# Fitting a nanobody to a Helicobacter HP0495 family protein

This site on an HP0495 family protein from Helicobacter poses a mixed chemical problem. Its strands and loops set greasy side chains beside arginines and lysines, so a binder must cover hydrophobic surface without leaving charged or polar groups short of partners. Every structure and outcome here is computed, with nothing measured in the lab.

Target: MRHIEGKPNIIYPCKWEFRIIGESQERLTTIIQELVQKPYNLIIKNHSSKGRFISMHLDVEVIDETERNSIYSALSSHPEVKMVL

Starting nanobody: QVKLEESGGGLVQAGGSLRLSCAASGSTSSIGFMGWFRQAPGKEREFVADITFINGRKYYADSVKGRFTIYRDNYKNTVYLQMNSLKPEDTAVYYCNALDPDTMQEYWGQGTQVTVSS

Predicted complex (target, then binder):
């Protein structure tokens, strides 16, 4: 799910979807396993049209905005993670 | 559809500078990053630099760190590559690249030649 324009009223806990893009499925899977210390579902979506990138969806329950932002920051700061949406 | 147009290439003496531009036109609202690759004759295309639009994060190949700077014009879908302290080994065709993360469509420009003479 893309960043939401504005600041919606989100009721926690809730299931949150992070869209993660990088260049290696194996590396992204390992990075997510290392950074997310709670149960999650990981869905491999697709490769980019020229094959350089892979998109994965990370579904995880977040208990509040602090946890959501913490997961976002950890993933988006990793040098092998191209984008988190 | 997105079209990428590179400009700013040319012939320059070693130690000199060039600024490349890549302008994106068309359905550009969901482009998530833009960047540069280069290809010298007889070599594989290699990564040079990119910038991620959502957070402004920049990455550089080791061979260009400290000499090249990528930056975005926030009011235009244009990305620049400032190339300083150019060396003959920087001679290549430079290609602009972009990704739309919503569709996962990659786009490439036609390339612009950079030639660095000794």
């Amino acid at each position: 799910m893309r960043h939401i324009e504005g600041k919606p009223n989100i009721i926690y806990p809730c299931k949150w979807e992070f869209r993660i893009i990088g260049e290696s499925q194996e590396r992204l899977t390992t990075i997510i396993q290392e950074l997310v210390q709670k149960p999650y579902n990981l869905i491999i979506k697709n490769h980019s049209s020229k094959g350089r990138f892979i998109s994965m969806h990370l579904d995880v329950e977040v208990i509040d905005e602090t946890e959501r932002n913490s997961i976002y920051s950890a993933l988006s700061s990793h040098p092998e993670v191209k984008m988190v949406l | 559809q997105v079209k990428l147009e590179e400009s700013g290439g040319g012939l320059v003496q070693a130690g000199g500078s060039l600024r490349l531009s890549c302008a994106a036109s068309g359905s550009t609202s969901s482009i998530g990053f833009m960047g540069w690759f280069r290809q010298a004759p007889g070599k594989e295309r290699e990564f040079v630099a990119d910038i991620t639009f959502i957070n402004g994060r920049k990455y550089y190949a080791d061979s260009v760190k400290g000499r090249f700077t990528i930056y975005r014009d926030n009011y235009k879908n244009t990305v620049y590559l400032q190339m300083n302290s150019l060396k003959p080994e920087d001679t290549a065709v430079y290609y602009c690249n972009a990704l739309d993360p919503d569709t996962m469509q990659e786009y490439w420009g036609q390339g612009t030649q950079v030639t660095v003479s000794s």

Numbering runs sequentially along each chain and follows no antibody scheme. At the start, the binder's CDR3 lies across the target's I21, F53 and M83 and follows its S48–R52 loop, while CDR2 meets the target's R52, K82 and the backbone around P79. Each round mutates the best design so far, called the parent.

## Round 1: D102→E

D102→E is predicted to be a neutral change. In CDR3, the aspartate forms a salt bridge with the target's R19, whereas the longer glutamate only grazes R19 and L85. The binder's P101 also loses its backbone hydrogen bond to R19. These links appear dispensable, and the parent stays.

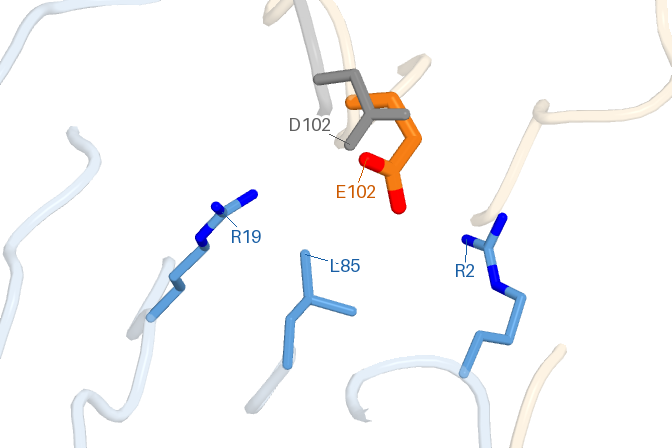
D102→E near the target's R2, R19 and L85, with the old side chain gray, the new one orange and target residues blue. Throughout, dashed lines are the polar contacts of just the one model drawn; the text goes by what most predictions agree on, which may be fewer bonds.

## Round 2: I54→L/R57→N

With I54→L/R57→N in CDR2, the modelled hold on the target is about as tight as before. Leucine, like isoleucine, just brushes the target's Y72, V84 and L85. The shorter asparagine keeps arginine's hydrogen bond to the backbone of target S76 but misses V81. Neither mutation is kept.

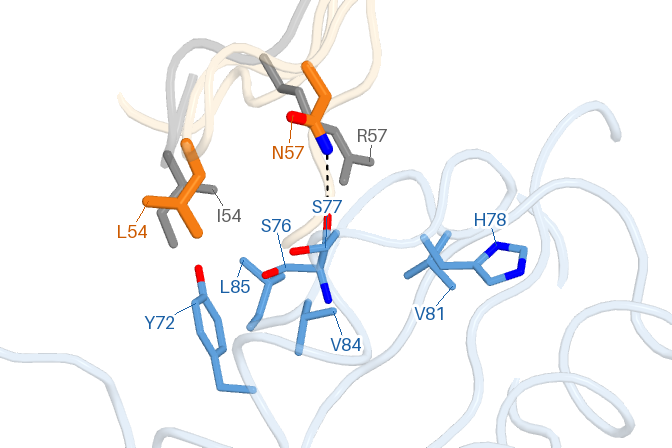
I54→L/R57→N beside the target's Y72, S76, V81, V84 and L85.

## Round 3: P101→V/Q105→E

Predicted affinity after P101→V/Q105→E stands above the parent's. Valine retains proline's backbone hydrogen bond to target R19 and its contact with M83 and L85, and adds I21. The binder's I54 also settles against target M83. Glutamate gives up glutamine's hydrogen bond to target S49.

Fuller hydrophobic coverage is a plausible cause, though the two CDR3 mutations are not tested apart. Both are carried forward.

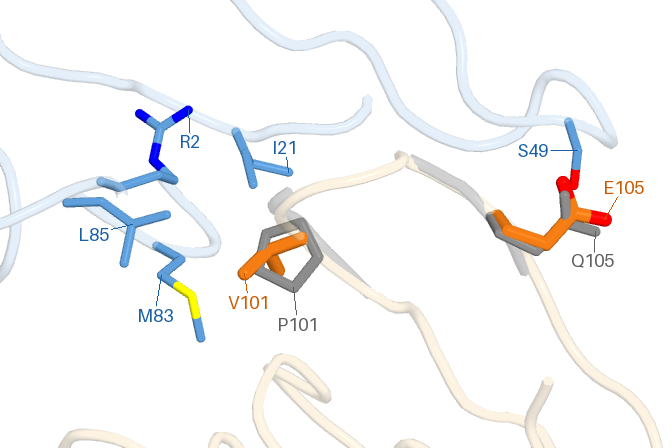
P101→V/Q105→E with the target's I21, S49, M83 and L85.

## Round 4: D50→N/L99→I

When you put D50→N/L99→I into the binder, predicted affinity falls sharply. In the parent, D50 in CDR2 forms salt bridges with the target's R52 and K82, and L99 in CDR3 rests on target F53. The mutant cannot be placed reliably, so its contacts are unknown. Losing the negative charge is a likely problem, but isoleucine's branching could also matter. The parent stays.

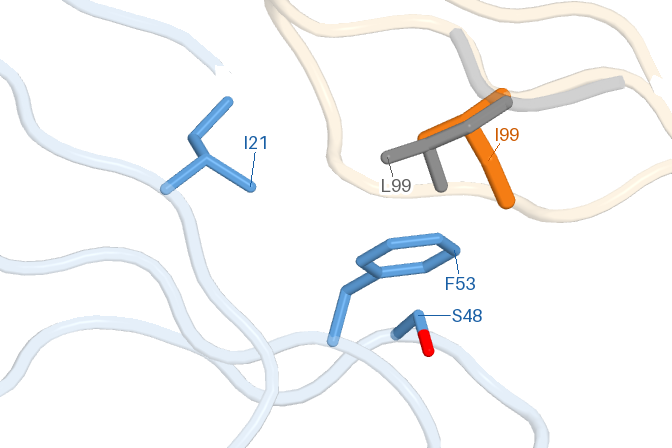
L99→I near the target's I21, S48 and F53.

## Round 5: G32→F/N97→D/M104→W

G32→F/N97→D/M104→W probably makes a much weaker binder, going by the prediction. Phenylalanine in CDR1 leans on target M83, which glycine hardly reaches. Aspartate in CDR3 turns a hydrogen bond with target R52 into a salt bridge. Tryptophan touches the same target residues as methionine: I21, N46, S48, F53, I54 and S55.

The binder's D102 loses its salt bridge to target R19, but the contacts do not explain so large a drop. All three mutations are discarded.

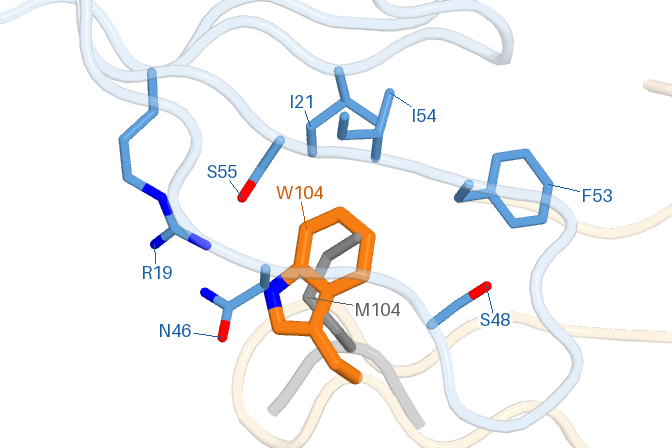
M104→W among the target's I21, N46, S48, F53, I54 and S55.

## Round 6: R57→K

R57→K leaves the predicted hold neither tighter nor looser. Both side chains donate hydrogen bonds to the backbone of the target's S76, H78 and V81. Together with the earlier asparagine, this suggests that several kinds of donor can serve here. The parent keeps arginine.

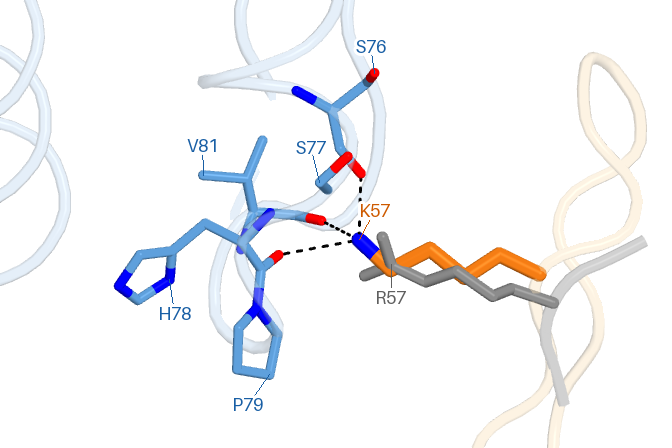
R57→K beside the target's S76, H78 and V81.

## Round 7: D50→Y/I54→L

Computed affinity after D50→Y/I54→L lies far below the parent's, and no dependable binding geometry emerges. The parent's D50 pairs with target R52 and K82, while its I54 contacts target M83. Leucine was tolerated in round 2, on an earlier parent, so suspicion falls on the bulky, uncharged tyrosine. Neither is kept.

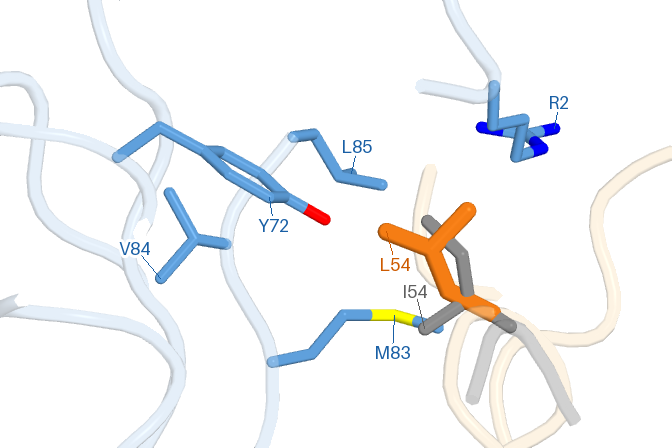
I54→L near the target's Y72, M83, V84 and L85.

## Round 8: T52→L/M104→Y

Introduce T52→L/M104→Y and predicted affinity falls. Leucine in CDR2 presses against the target's K82 and M83, which threonine only skims. Tyrosine adds hydrogen bonds to target R19 and S55 but loses methionine's contact with target F53 and I54. The binder's V101 also comes away from M83.

The new polar bonds may not repay the lost packing, though either mutation could be responsible. The parent stays.

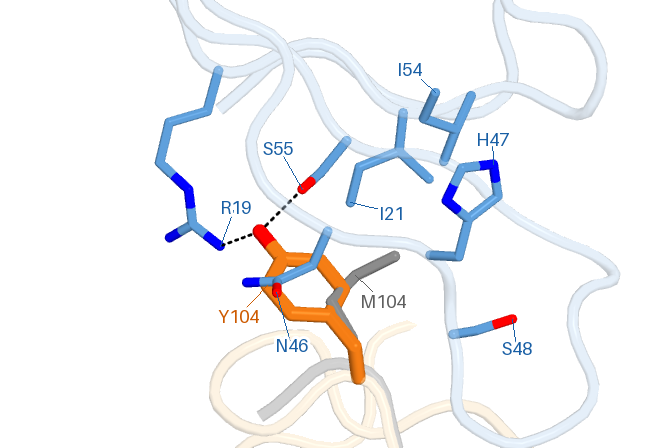
M104→Y with the target's R19, I21, N46, S48 and S55.

## Round 9: E106→Y

E106→Y is predicted to give a worse binder. This CDR3 glutamate hydrogen-bonds to the target's S48 and to the backbone of K50, G51 and R52. Tyrosine keeps the main-chain link to S49, bonds to R52 and touches F53, but the rest of that network disappears. A carboxylate probably suits the loop because it can accept hydrogen bonds from several backbone amides at once. Glutamate remains.

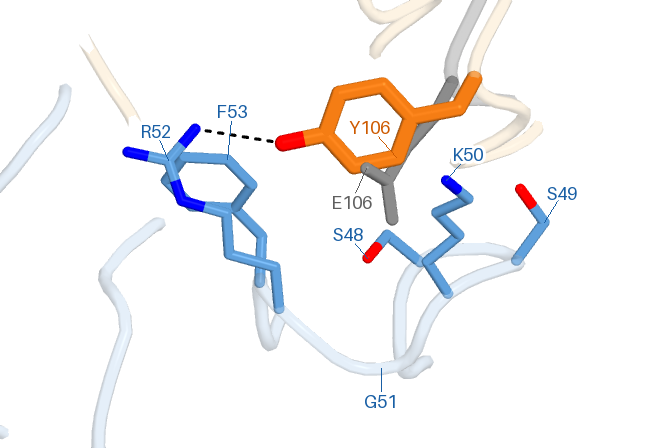
E106→Y at the target's S48–F53 stretch.

## Round 10: D50→Q/N55→R

After D50→Q/N55→R, the modelled hold is much looser. Glutamine makes no lasting target contact, so the salt bridges to R52 and K82 vanish. Position 55 in the binder's CDR2 stays peripheral, brushing target Y72 instead of S76. The missing charge is again the likelier cause, and both mutations are dropped.

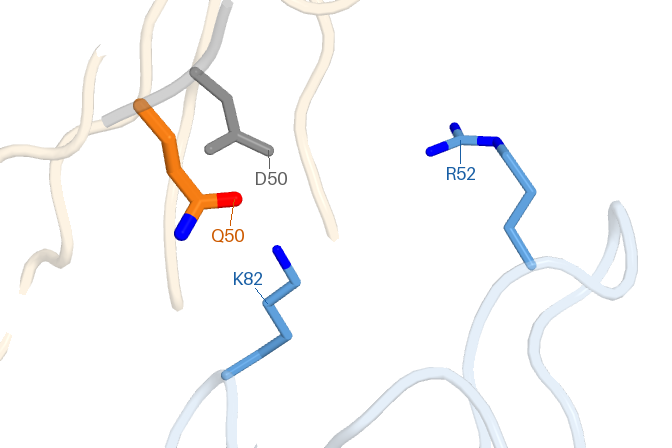
D50→Q near the target's R52 and K82.

## Round 11: M104→A

Predicted affinity after M104→A stands far below that of the parent. Methionine spreads across the target's I21, N46, S48 and F53–S55, while its backbone bonds to that of S49. With alanine, the complex has no trustworthy arrangement. A methyl group presumably leaves too much of this surface uncovered, and the parent stays.

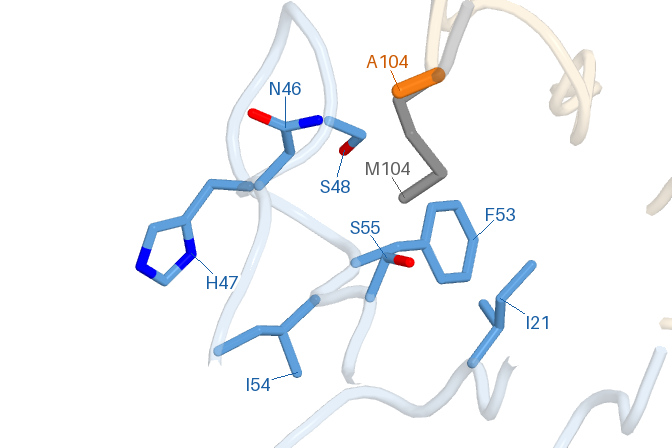
M104→A facing the target's I21, N46, S48, F53, I54 and S55.

## Round 12: M104→S

When you put M104→S into the binder, expected affinity drops steeply. Serine keeps the backbone bond to target S49, touches S48 and hydrogen-bonds to N46, but loses the target's I21 and F53–S55. A small polar group seems unable to replace methionine's long nonpolar reach, so methionine stays.

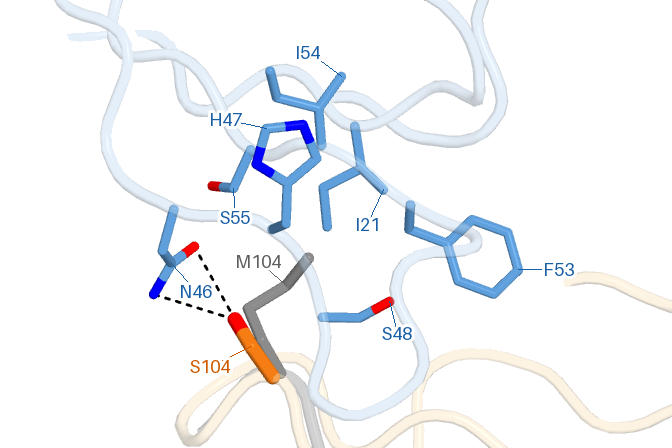
M104→S with the target's I21, N46, S48, F53, I54 and S55.

## Round 13: F33→L

F33→L probably improves binding, according to the prediction. Leucine in CDR1 keeps phenylalanine's contacts with target F53 and K82 and adds M83, which the binder's I54 releases. The binder's Y59 gains a hydrogen bond to the backbone of target P79, although its D50 now sits near the like-charged target E23. The smaller side chain may let the surfaces settle together better. This design becomes the parent.

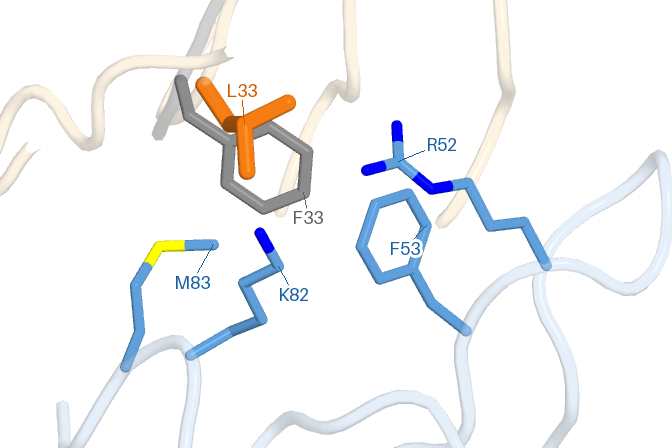
F33→L beside the target's R52, F53, K82 and M83.

## Round 14: D50→G

D50→G greatly loosens the predicted hold. Glycine makes no persistent contact, which removes both the possible repulsion from target E23 and the salt bridges to R52 and K82. Because this mutation comes alone, it shows the aspartate's importance directly. Charge pairing is the likely reason, since every replacement tried is uncharged and belongs to a much poorer design. D50 stays.

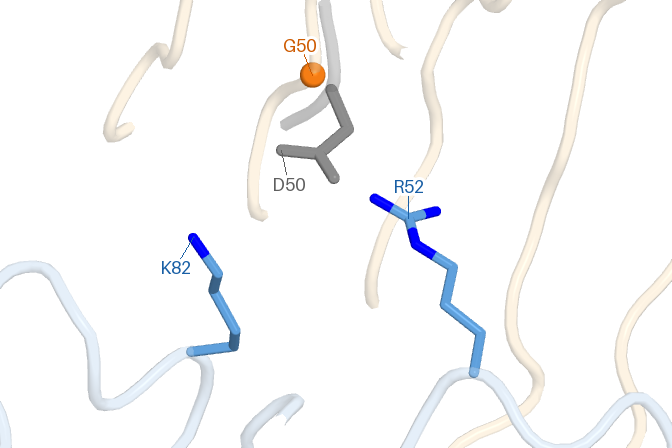
D50→G near the target's R52 and K82.

## Round 15: M34→T/M104→L

Modelled affinity after M34→T/M104→L is far below the parent's. Neither residue at CDR1 position 34 steadily contacts the target. Leucine at 104 keeps the target's S48, S49 and S55 and adds N46, but loses I21 and F53. Its branched shape may fit less well than flexible methionine, though threonine could also disturb the binder's own core. Neither is kept.

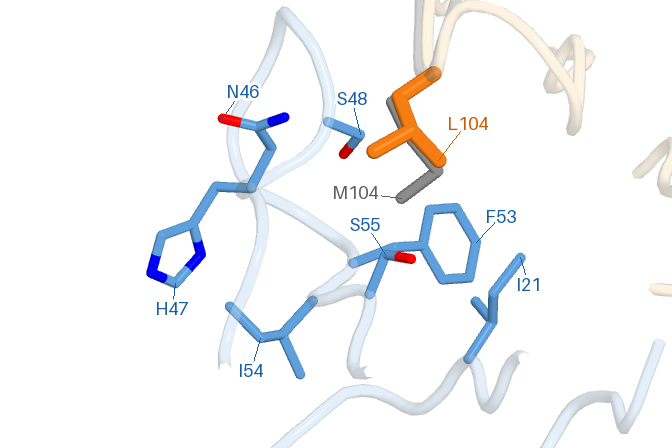
M104→L among the target's I21, N46, S48, F53 and S55.

## Round 16: T52→V/N97→S/L99→F

With T52→V/N97→S/L99→F in the binder, predicted affinity rises. Valine rests against target M83 as threonine does, and serine gives up asparagine's faint contact with target R52. Phenylalanine extends leucine's contact with target F53 to I21, S48 and M83.

Meanwhile, the binder's L33 leaves target K82, its M104 leaves I21, and its D102 loses the R19 salt bridge. The ring's broader coverage may outweigh these losses, but no variant isolates it. All three mutations are carried forward.

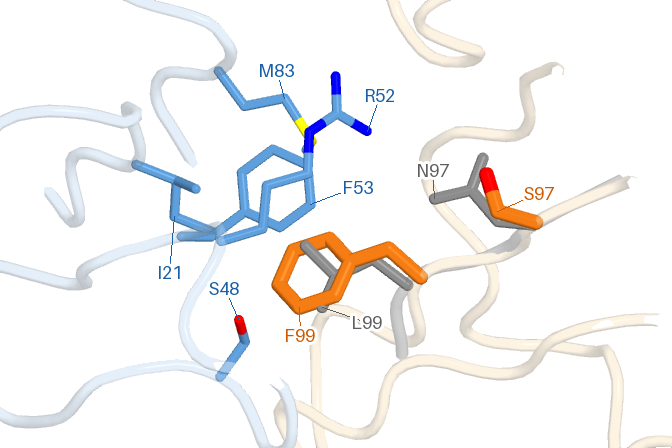
L99→F and N97→S with the target's I21, S48, R52, F53 and M83.

## The resulting design

The best design carries F33→L/T52→V/N97→S/L99→F/P101→V/Q105→E. Its interface is modelled with confidence, and it is predicted to bind far better than the starting nanobody.

Final sequence: QVKLEESGGGLVQAGGSLRLSCAASGSTSSIGLMGWFRQAPGKEREFVADIVFINGRKYYADSVKGRFTIYRDNYKNTVYLQMNSLKPEDTAVYYCSAFDVDTMEEYWGQGTQVTVSS

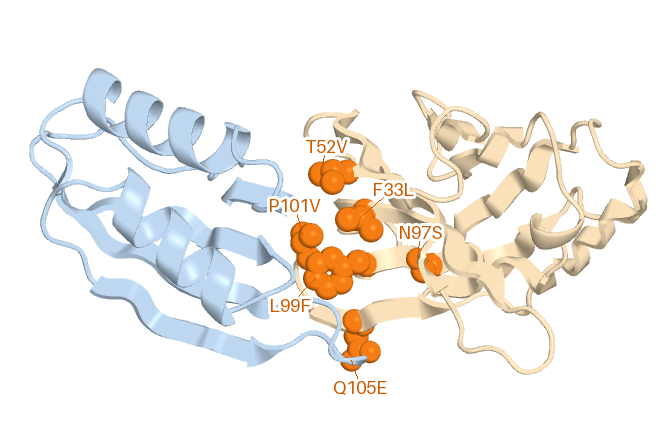
The whole final complex, with the target pale blue, the binder pale orange and side chains that differ from the start as orange spheres.

## What this target wants

The predictions favor a binder built around D50, M104 and E106. Aspartate at 50 pairs with the target's R52 and K82. Methionine at 104 offers a long, flexible side chain beside target S48 and S55, and glutamate at 106 accepts hydrogen bonds from the target's S48–R52 loop.

Around these, the favored designs cover the target's I21, F53, M83 and L85 with nonpolar side chains: the binder's L33, V52, F99 and V101. Of those choices, only L33 is tested alone. Binder position 57 accommodates different hydrogen-bond donors, and the salt bridge from 102 appears optional.

The predictions argue against removing the charge at binder position 50, putting tyrosine at 106 or shrinking 104. Leucine and aromatic rings at 104 also fare poorly, though always alongside other mutations. Extra contacts alone do not guarantee higher predicted affinity.